Researcher: The target is a response regulator transcription factor from Streptomyces.
Target sequence: MRDAICDFIRSEPDMEVVGATDSGMDAVSLARTAHPHVVITELDLFSLSGVGLIKRLRQDEHGAAPRVIAFTLGVDDEMLTRIIHAGVNGVLAESATRHEVVAAVHAAAKGHMSLAPQLAQRLIEWFRLNNGHFDERLRQSAGSLTSREREVLRLMARGGTMEHIAQKLCIEMTTVRTHIYRMRTKLAIHDRAQLVAFAYRAGLMQAA
Starting minibinder: MNYKEKLMELAQKVLDALKKNDKESFKKLFEEYGDLLDEIRRRIENGDREGLSDGDWNLMKMLHAAFFQLAKEKGFIN

Predicted complex (target, then binder):
């Protein structure tokens, strides 16, 4: 993906690639030395990702913070809303075309907003549903989980066996175990009952 | 008083009109959405945020951009 986006930008006569990296902390360092007008980023980078990356990129002691465009690579509605609140100028879907990328960069450079149209319904639905009782700190922890990990956790919390979860999600039981292992590591929660309690307290179990 | 709710109700109606290819409803509703955005922008510039966070404001503007893009693709606007 990085190379394709660089090629899209290089093909435009009014644009120049001043840096590229797959590391979030390196991206922050590059932005502070290369002073780009616009940063295009995935949200699942090595070392620094998500809302933290966006906030770091938007911090500028000299008032020249770059405008940020985020690609959504399978993020859930909660994370999508959080990155918008963190101050991005644009959100592109994984399926973004060359023309959509170029248009988003032009809009961001002018300080305008852009949003992949297929995401509009998700954001409206999230807004309408989320007057809930979320503990913000637990929500931030939940933000470290992938969409698939959240699906597994919700099914676990509803009493699903590994077999049921595998069947429901059309994946193998070994894959379910891997998701459970990864979420336990990410959350530093190893006990099943504590994972289930986390799901409820973090607001991941919205039924409604 | 409740700009967030009013804008989101209107946003849903705009999106529904686009999905149904209802050009007349879209034009009316999109104009209403834009007018409300302009009213809110003026209030924010005068220091009157009415409980609207920067993030909520960014979301409202992003939805407007998405609707404009969809309308262009459908030939509803130039």
């Amino acid at each position: 993906m990085r190379d394709a986006i660089c090629d899209f930008i290089r093909s435009e006569p009014d644009m120049e690639v001043v840096g590229a990296t797959d590391s979030g902390m390196d991206a922050v360092s590059l932005a502070r030395t290369a002073h780009p007008h616009v940063v295009i980023t995935e949200l699942d980078l090595f070392s620094l990702s998500g809302v933290g990356l966006i906030k770091r990129l938007r911090q500028d002691e000299h008032g020249a913070a770059p405008r940020v465009i985020a690609f959504t690579l399978g993020v859930d509605d909660e994370m999508l809303t959080r990155i918008i609140h963190a101050g991005v100028n644009g959100v592109l879907a994984e399926s973004a075309t060359r023309h959509e990328v170029v248009a988003a960069v032009h809009a961001a450079a002018k300080g305008h907003m852009s949003l992949a149209p297929q995401l509009a319904q998700r954001l409206i639905e999230w807004f309408r549903l989320n007057n809930g009782h979320f503990d913000e700190r637990l929500r931030q922890s939940a933000g470290s989980l992938t969409s698939r990990e959240r699906e597994v956790l919700r099914l676990m919390a509803r009493g699903g066996t590994m077999e049921h979860i595998a069947q429901k999600l059309c994946i193998e039981m070994t894959t379910v175990r891997t998701h459970i292992y990864r979420m336990r590591t990410k959350l530093a929660i190893h006990d099943r009952a504590q994972l289930v309690a986390f799901a409820y307290r973090a607001g991941l179990m919205q039924a409604a | 008083m409740n700009y967030k709710e009013k804008l989101m109700e209107l946003a849903q109606k705009v999106l529904d009109a686009l999905k149904k290819n209802d050009k007349e409803s879209f034009k009316k509703l999109f104009e209403e959405y834009g007018d409300l955005l302009d009213e809110i922008r003026r209030r924010i510039e005068n220091g009157d945020r009415e409980g609207l966070s920067d993030g909520d404001w960014n979301l409202m503007k992003m939805l407007h951009a998405a609707f404009f893009q969809l309308a262009k693709e459908k030939g509803f606007i130039n």
Every structure and every verdict on binding here comes from computation, not from an experiment, and any of them may be mistaken. The first mutation is L59→M, in the binder's helix 3. How does the mutant compare with the starting design?

Modeller: Predicted binding is essentially unchanged, so the starting design stays the best. L59 packs against the target's I84 and L123; M59 keeps L123, gives up I84 and reaches F127 instead. One hydrophobic side chain replaces another, which probably explains the small effect.

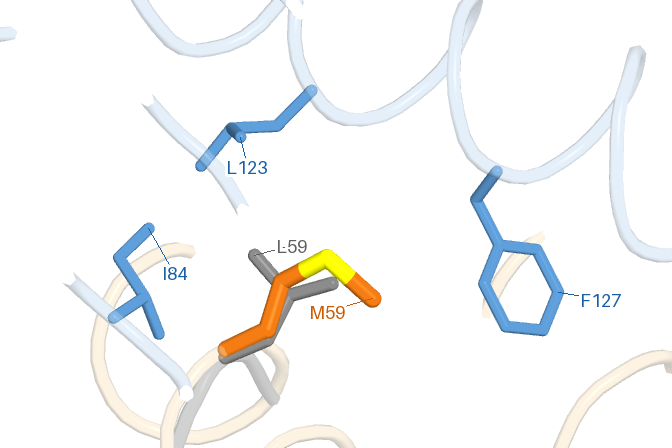
The L59→M mutation, with the old side chain in gray, the new one in orange and the target's I84, L123 and F127 in blue. In every panel, a dashed line is a polar contact in that particular model; the description keeps to bonds found in a majority of the models.

Researcher: Next is K19→E, in helix 1 of the binder. What does reversing that charge do?

Modeller: The mutant is expected to be a far stronger binder, and it becomes the best design so far. K19 hydrogen-bonds to the target's Q121, whereas E19 forms a salt bridge with R128. Opposite charges attract, so the new pairing probably helps. The whole binder also shifts, however: A11 and L15 now pack on F127, while K4 loses F127, and A11 and Q12 lose I124. The salt bridge may therefore be only part of the predicted gain.

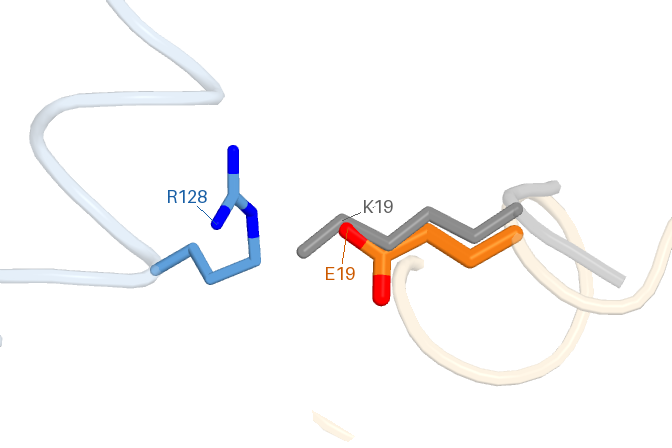
The K19→E mutation beside the target's R128, with the old binder laid onto the new pose.

Researcher: With E19 in place, consider L63→K in helix 3. L63 now touches the target's L123 and F127. What happens?

Modeller: Predicted affinity is much lower, and the K19→E design remains the best. K63 still lies against F127 but loses L123. Around it, the binder's A11 and L15 both let go of F127, and N58 loses a hydrogen bond to the backbone of I84. A likely reason is that a charged lysine is a poor substitute for leucine among hydrophobic residues.

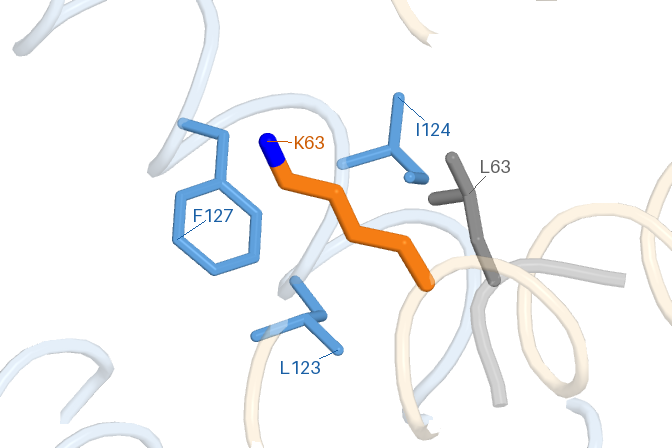
The L63→K mutation, with the target's L123, I124 and F127.

Researcher: A66 sits three residues further along the same helix, against the target's A120 and I124. What does A66→Q do?

Modeller: It is predicted to impair binding, so the mutant is set aside. Q66 actually touches more of the target, adding L115 to A120 and I124. Meanwhile, the binder's M62 loses V88 and N89, and F67 loses I124. The larger, polar side chain may disturb its neighbours more than its own contact repays.

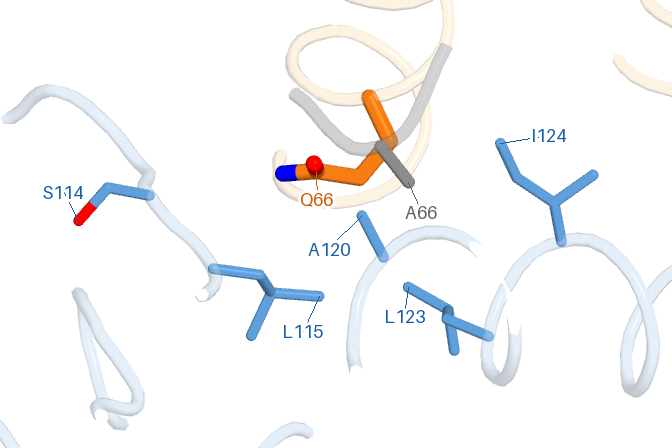
The A66→Q mutation, with the target's S114, L115, A120, L123 and I124.

Researcher: And A66→D, at the same position?

Modeller: This mutant is expected to be a much weaker binder, and the best design so far stands. The model gives no reliable placement for the complex, so there are no new contacts to interpret. Putting a negative charge where alanine meets A120 and I124 is a plausible cause.

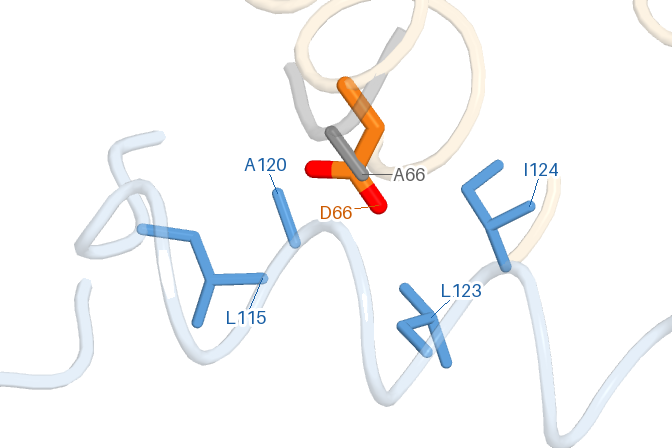
The A66→D mutation, with the target's L115, A120, L123 and I124.

Researcher: Back to position 59. In the current best, L59 packs on the target's I84 and W126. How does L59→V fare?

Modeller: Predicted binding holds level, and L59 is kept. V59 still touches I84 and W126, and adds H85 and F134. Nearby, the binder's N58 trades its hydrogen bonds to the backbone of I84 and V88 for one to the backbone of H85, and leaves G87. Valine is smaller but still hydrophobic, which probably suits this patch well enough.

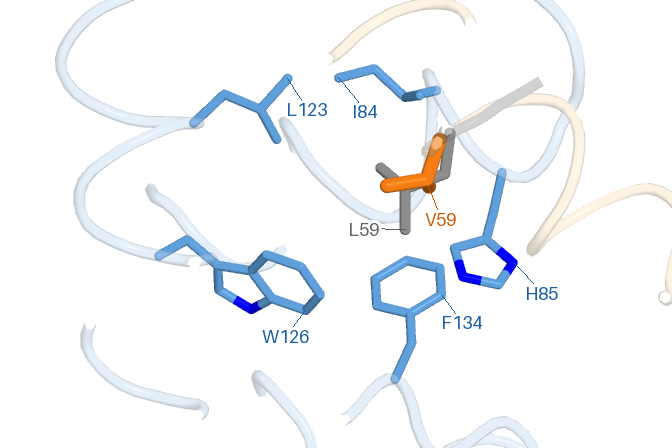
The L59→V mutation, with the target's I84, H85, L123, W126 and F134.

Researcher: E73→K lies near the end of helix 3, where E73 only grazes the target's P117. Does the charge reversal matter?

Modeller: No real difference is predicted, so the best design keeps E73. K73 has no lasting contact with the target, while the binder's Q69 picks up a hydrogen bond to the backbone of L115. With so little contact at position 73 to begin with, a small effect is unsurprising.

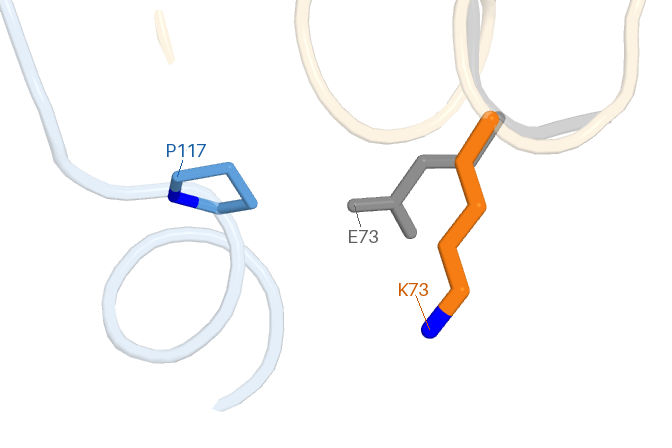
The E73→K mutation, with the target's P117.

Researcher: At position 56, also in helix 3, D56 hydrogen-bonds to the target's H85. What about D56→L?

Modeller: Predicted affinity is lower, and D56 stays. L56 cannot make that hydrogen bond and hardly meets H85 at all. The binder's N58 also shifts its hydrogen bonding from the backbone of I84 and V88 to that of H85, and loses G87. The lost polar contact at position 56 is the likelier cause, since L59→V brings the same changes at N58 without a predicted penalty.

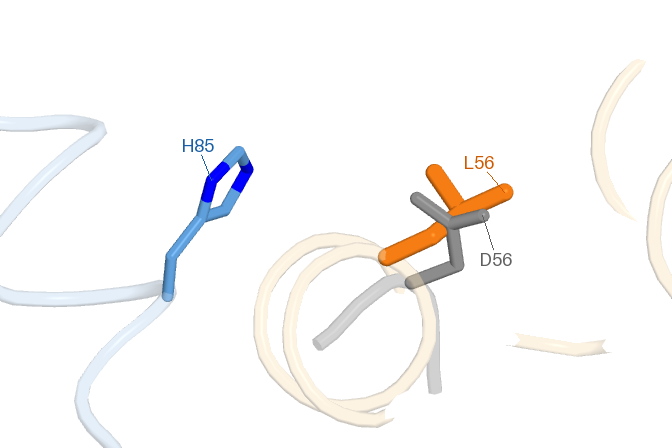
The D56→L mutation, with the target's H85.

Researcher: M62 touches six target residues: I84, V88, N89, M113, L115 and L123. Is M62→I a fair exchange?

Modeller: The mutant is predicted to bind less well, so M62 remains in the best design. I62 keeps I84, M113 and L115 but loses V88, N89 and L123, while the binder's N58 loses G87 and its hydrogen bond to the backbone of V88. Both side chains are hydrophobic, so the difference may lie in shape: isoleucine is shorter and branched.

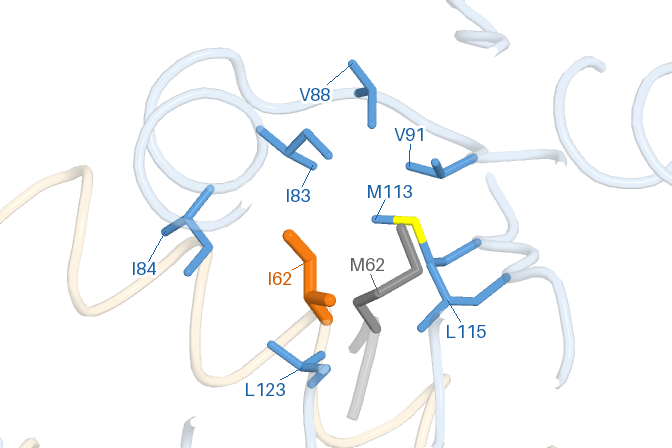
The M62→I mutation, with the target's I83, I84, V88, V91, M113, L115 and L123.

Researcher: N58 keeps appearing. Its side chain hydrogen-bonds to the backbone of the target's I84 and V88, and it packs on G87. What does N58→S do?

Modeller: Predicted binding stays about where it was, and N58 is retained. S58 only packs on I84, with both hydrogen bonds gone, and the binder's M62 loses V88 and N89. Those losses look costly, yet the prediction barely responds; the contacts don't explain why.

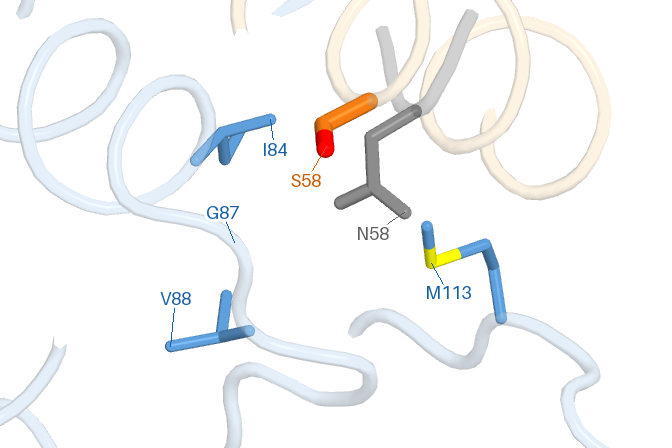
The N58→S mutation, with the target's I84, G87, V88 and M113.

Researcher: Position 59 again, this time with a polar side chain: L59→Q?

Modeller: This one is expected to be a weaker binder than the best design so far, which is unchanged. Q59 still packs on I84 and W126, and gains both packing and a hydrogen bond with H85. The binder's A66 also gains L123, while N58 swaps its backbone partners for H85 and leaves G87. The extra hydrogen bond evidently doesn't compensate, perhaps because a polar side chain is a poorer match for I84 and W126.

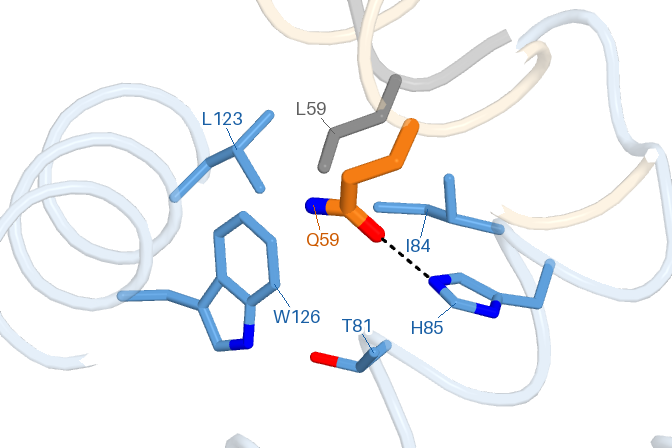
The L59→Q mutation, with the target's T81, I84, H85, L123 and W126.

Researcher: In helix 1, Q12 makes only slight contact with the target's F127 and N131. What does Q12→Y change?

Modeller: Very little in predicted affinity, so Q12 stays. Y12 packs firmly on F127 and N131, and its side chain hydrogen-bonds to the backbone of N131. The added contact is clear but brings no predicted benefit, and the structure doesn't show why.

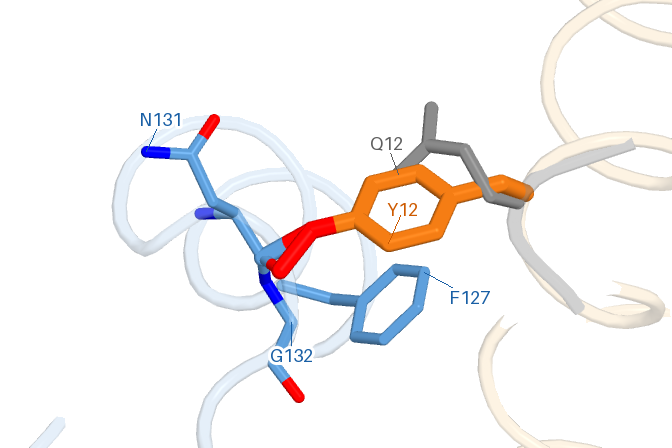
The Q12→Y mutation, with the target's F127, N131 and G132.

Researcher: Q69, further along helix 3, packs on the target's A120. How about Q69→N?

Modeller: The two are predicted to bind about equally well, and the best design keeps Q69. N69 gives up A120, and its side chain hydrogen-bonds to the backbone of L115 instead. Asparagine is a shorter version of the same polar group, and one modest contact appears to stand in for the other.

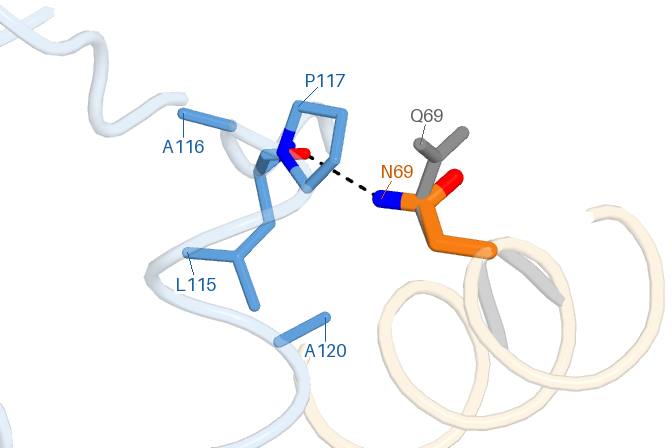
The Q69→N mutation, with the target's L115, A116, P117 and A120.

Researcher: What if the central methionine becomes charged, as in M62→K?

Modeller: Predicted binding is greatly reduced, and M62 is kept. K62 reaches I83, I84 and M113 and hydrogen-bonds to the backbone of A86, but it loses V88, N89, L115 and L123. The binder's N58 moves to A86 and the backbone of H85, and A65 gains L115. A positive charge is probably a poor fit for a site lined largely by hydrophobic side chains.

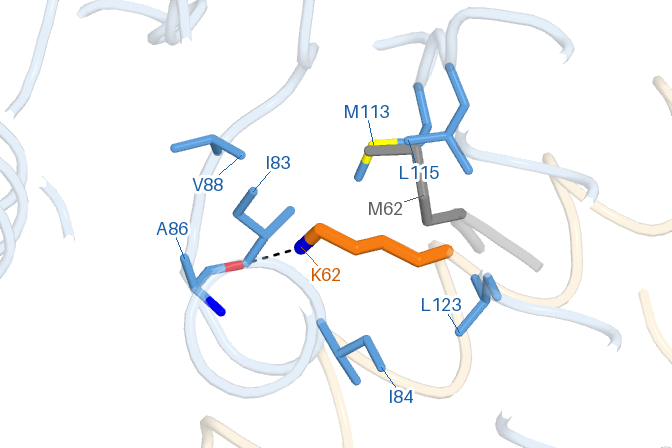
The M62→K mutation, with the target's I83, I84, A86, V88, M113, L115 and L123.

Researcher: And E73→Q, which removes the charge at position 73?

Modeller: Again, no clear change in predicted binding, so E73 stays. The side chain of Q73 hydrogen-bonds to the backbone of P117, which E73 only brushes. As with E73→K, this position seems to have little influence.

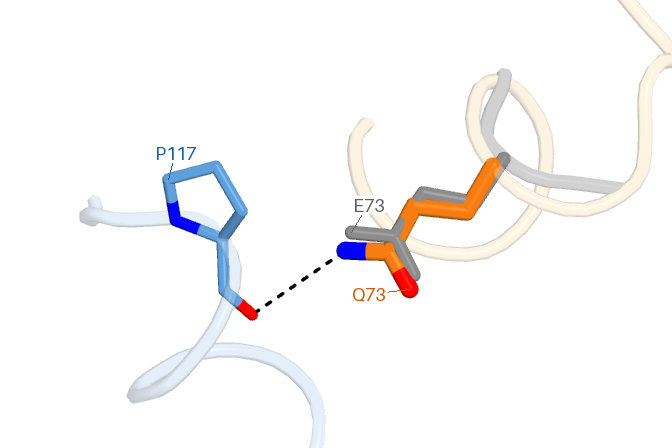
The E73→Q mutation, with the target's P117.

Researcher: Now the opposite charge at the central position: M62→E?

Modeller: This mutation is predicted to impair binding severely, and the best design so far is unchanged. E62 touches only I84 and M113, and the binder's N58 loses G87 and its hydrogen bonds to the backbone of I84 and V88. Since lysine fares badly here too, charge of either sign seems unwelcome.

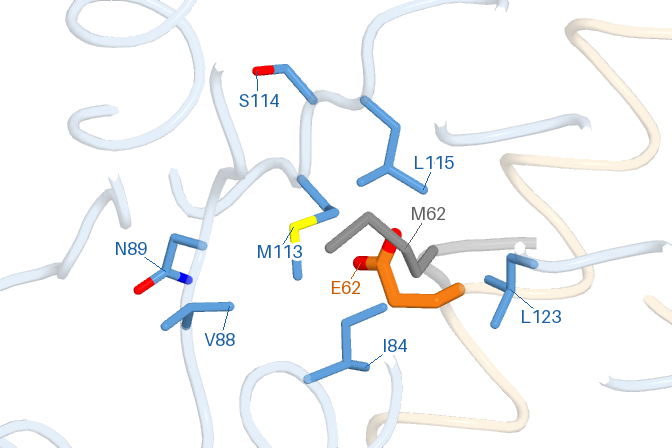
The M62→E mutation, with the target's I84, V88, N89, M113, S114, L115 and L123.

Researcher: What about N58→M, which puts a hydrophobic side chain four residues before M62?

Modeller: Predicted affinity is about the same, so N58 remains. M58 keeps G87 and adds M113, but can't make the side-chain hydrogen bonds to the backbone of I84 and V88. Serine loses them too, with equally little effect, so they may contribute less than they appear to.

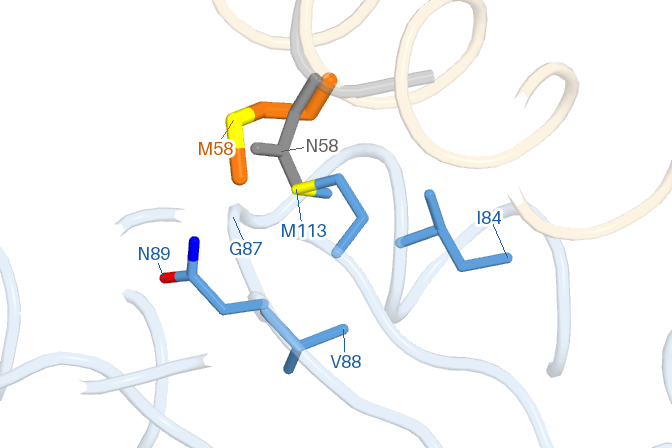
The N58→M mutation, with the target's I84, G87, V88, N89 and M113.

Researcher: A65 packs on the target's M113. What does A65→V do?

Modeller: Predicted binding is improved, and this mutant replaces the K19→E design as the best. V65 keeps M113 and adds L115. Elsewhere in the binder, A66 gains L123 and Q69 gains a hydrogen bond to the backbone of L115, while M62 loses V88 and N89, and L63 loses L123. The slightly larger hydrophobic side chain probably fills this spot better than alanine.

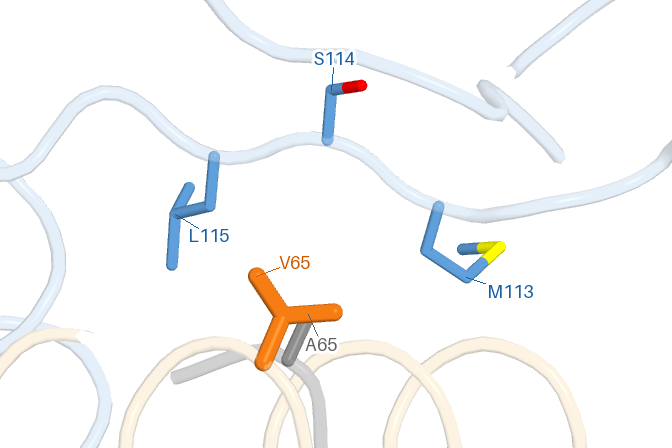
The A65→V mutation, with the target's M113, S114 and L115.

Researcher: So which design finishes as the overall best?

Modeller: The one carrying K19→E and A65→V, which is expected to bind far more strongly than the starting design.
Final sequence: MNYKEKLMELAQKVLDALEKNDKESFKKLFEEYGDLLDEIRRRIENGDREGLSDGDWNLMKMLHVAFFQLAKEKGFIN

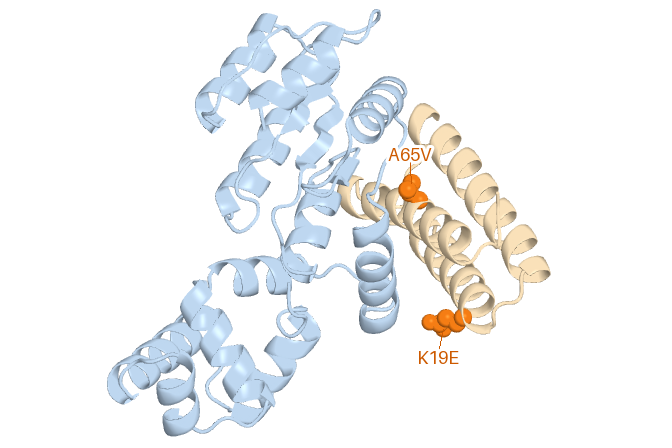
The whole final complex, with the target in pale blue, the binder in pale orange and the side chains that differ from the start as orange spheres.

Researcher: What does this target want from a binder?

Modeller: The predictions favor a hydrophobic face on helix 3, with an acidic residue on helix 1. At position 19, glutamate can pair with the target's R128, though the shift in pose leaves its exact share of the predicted gain uncertain. Position 62 favors methionine, which meets I84, M113, L115 and L123; isoleucine is predicted to be worse, and either charge much worse. Position 63 favors leucine over lysine. Position 59 accepts leucine, methionine or valine, but not glutamine, with the caveat that methionine was tried only before K19→E.

Size matters as well. Valine at 65 suits M113 and L115, whereas the neighbouring position 66 favors small alanine over glutamine or aspartate. At position 56, aspartate, with its hydrogen bond to H85, is preferred to leucine. Positions 12, 58, 69 and 73 tolerate the changes tried, so they look like poor places to seek large gains. The main things to avoid are charges among the hydrophobic contacts, and the assumption that an extra contact or hydrogen bond must raise predicted affinity.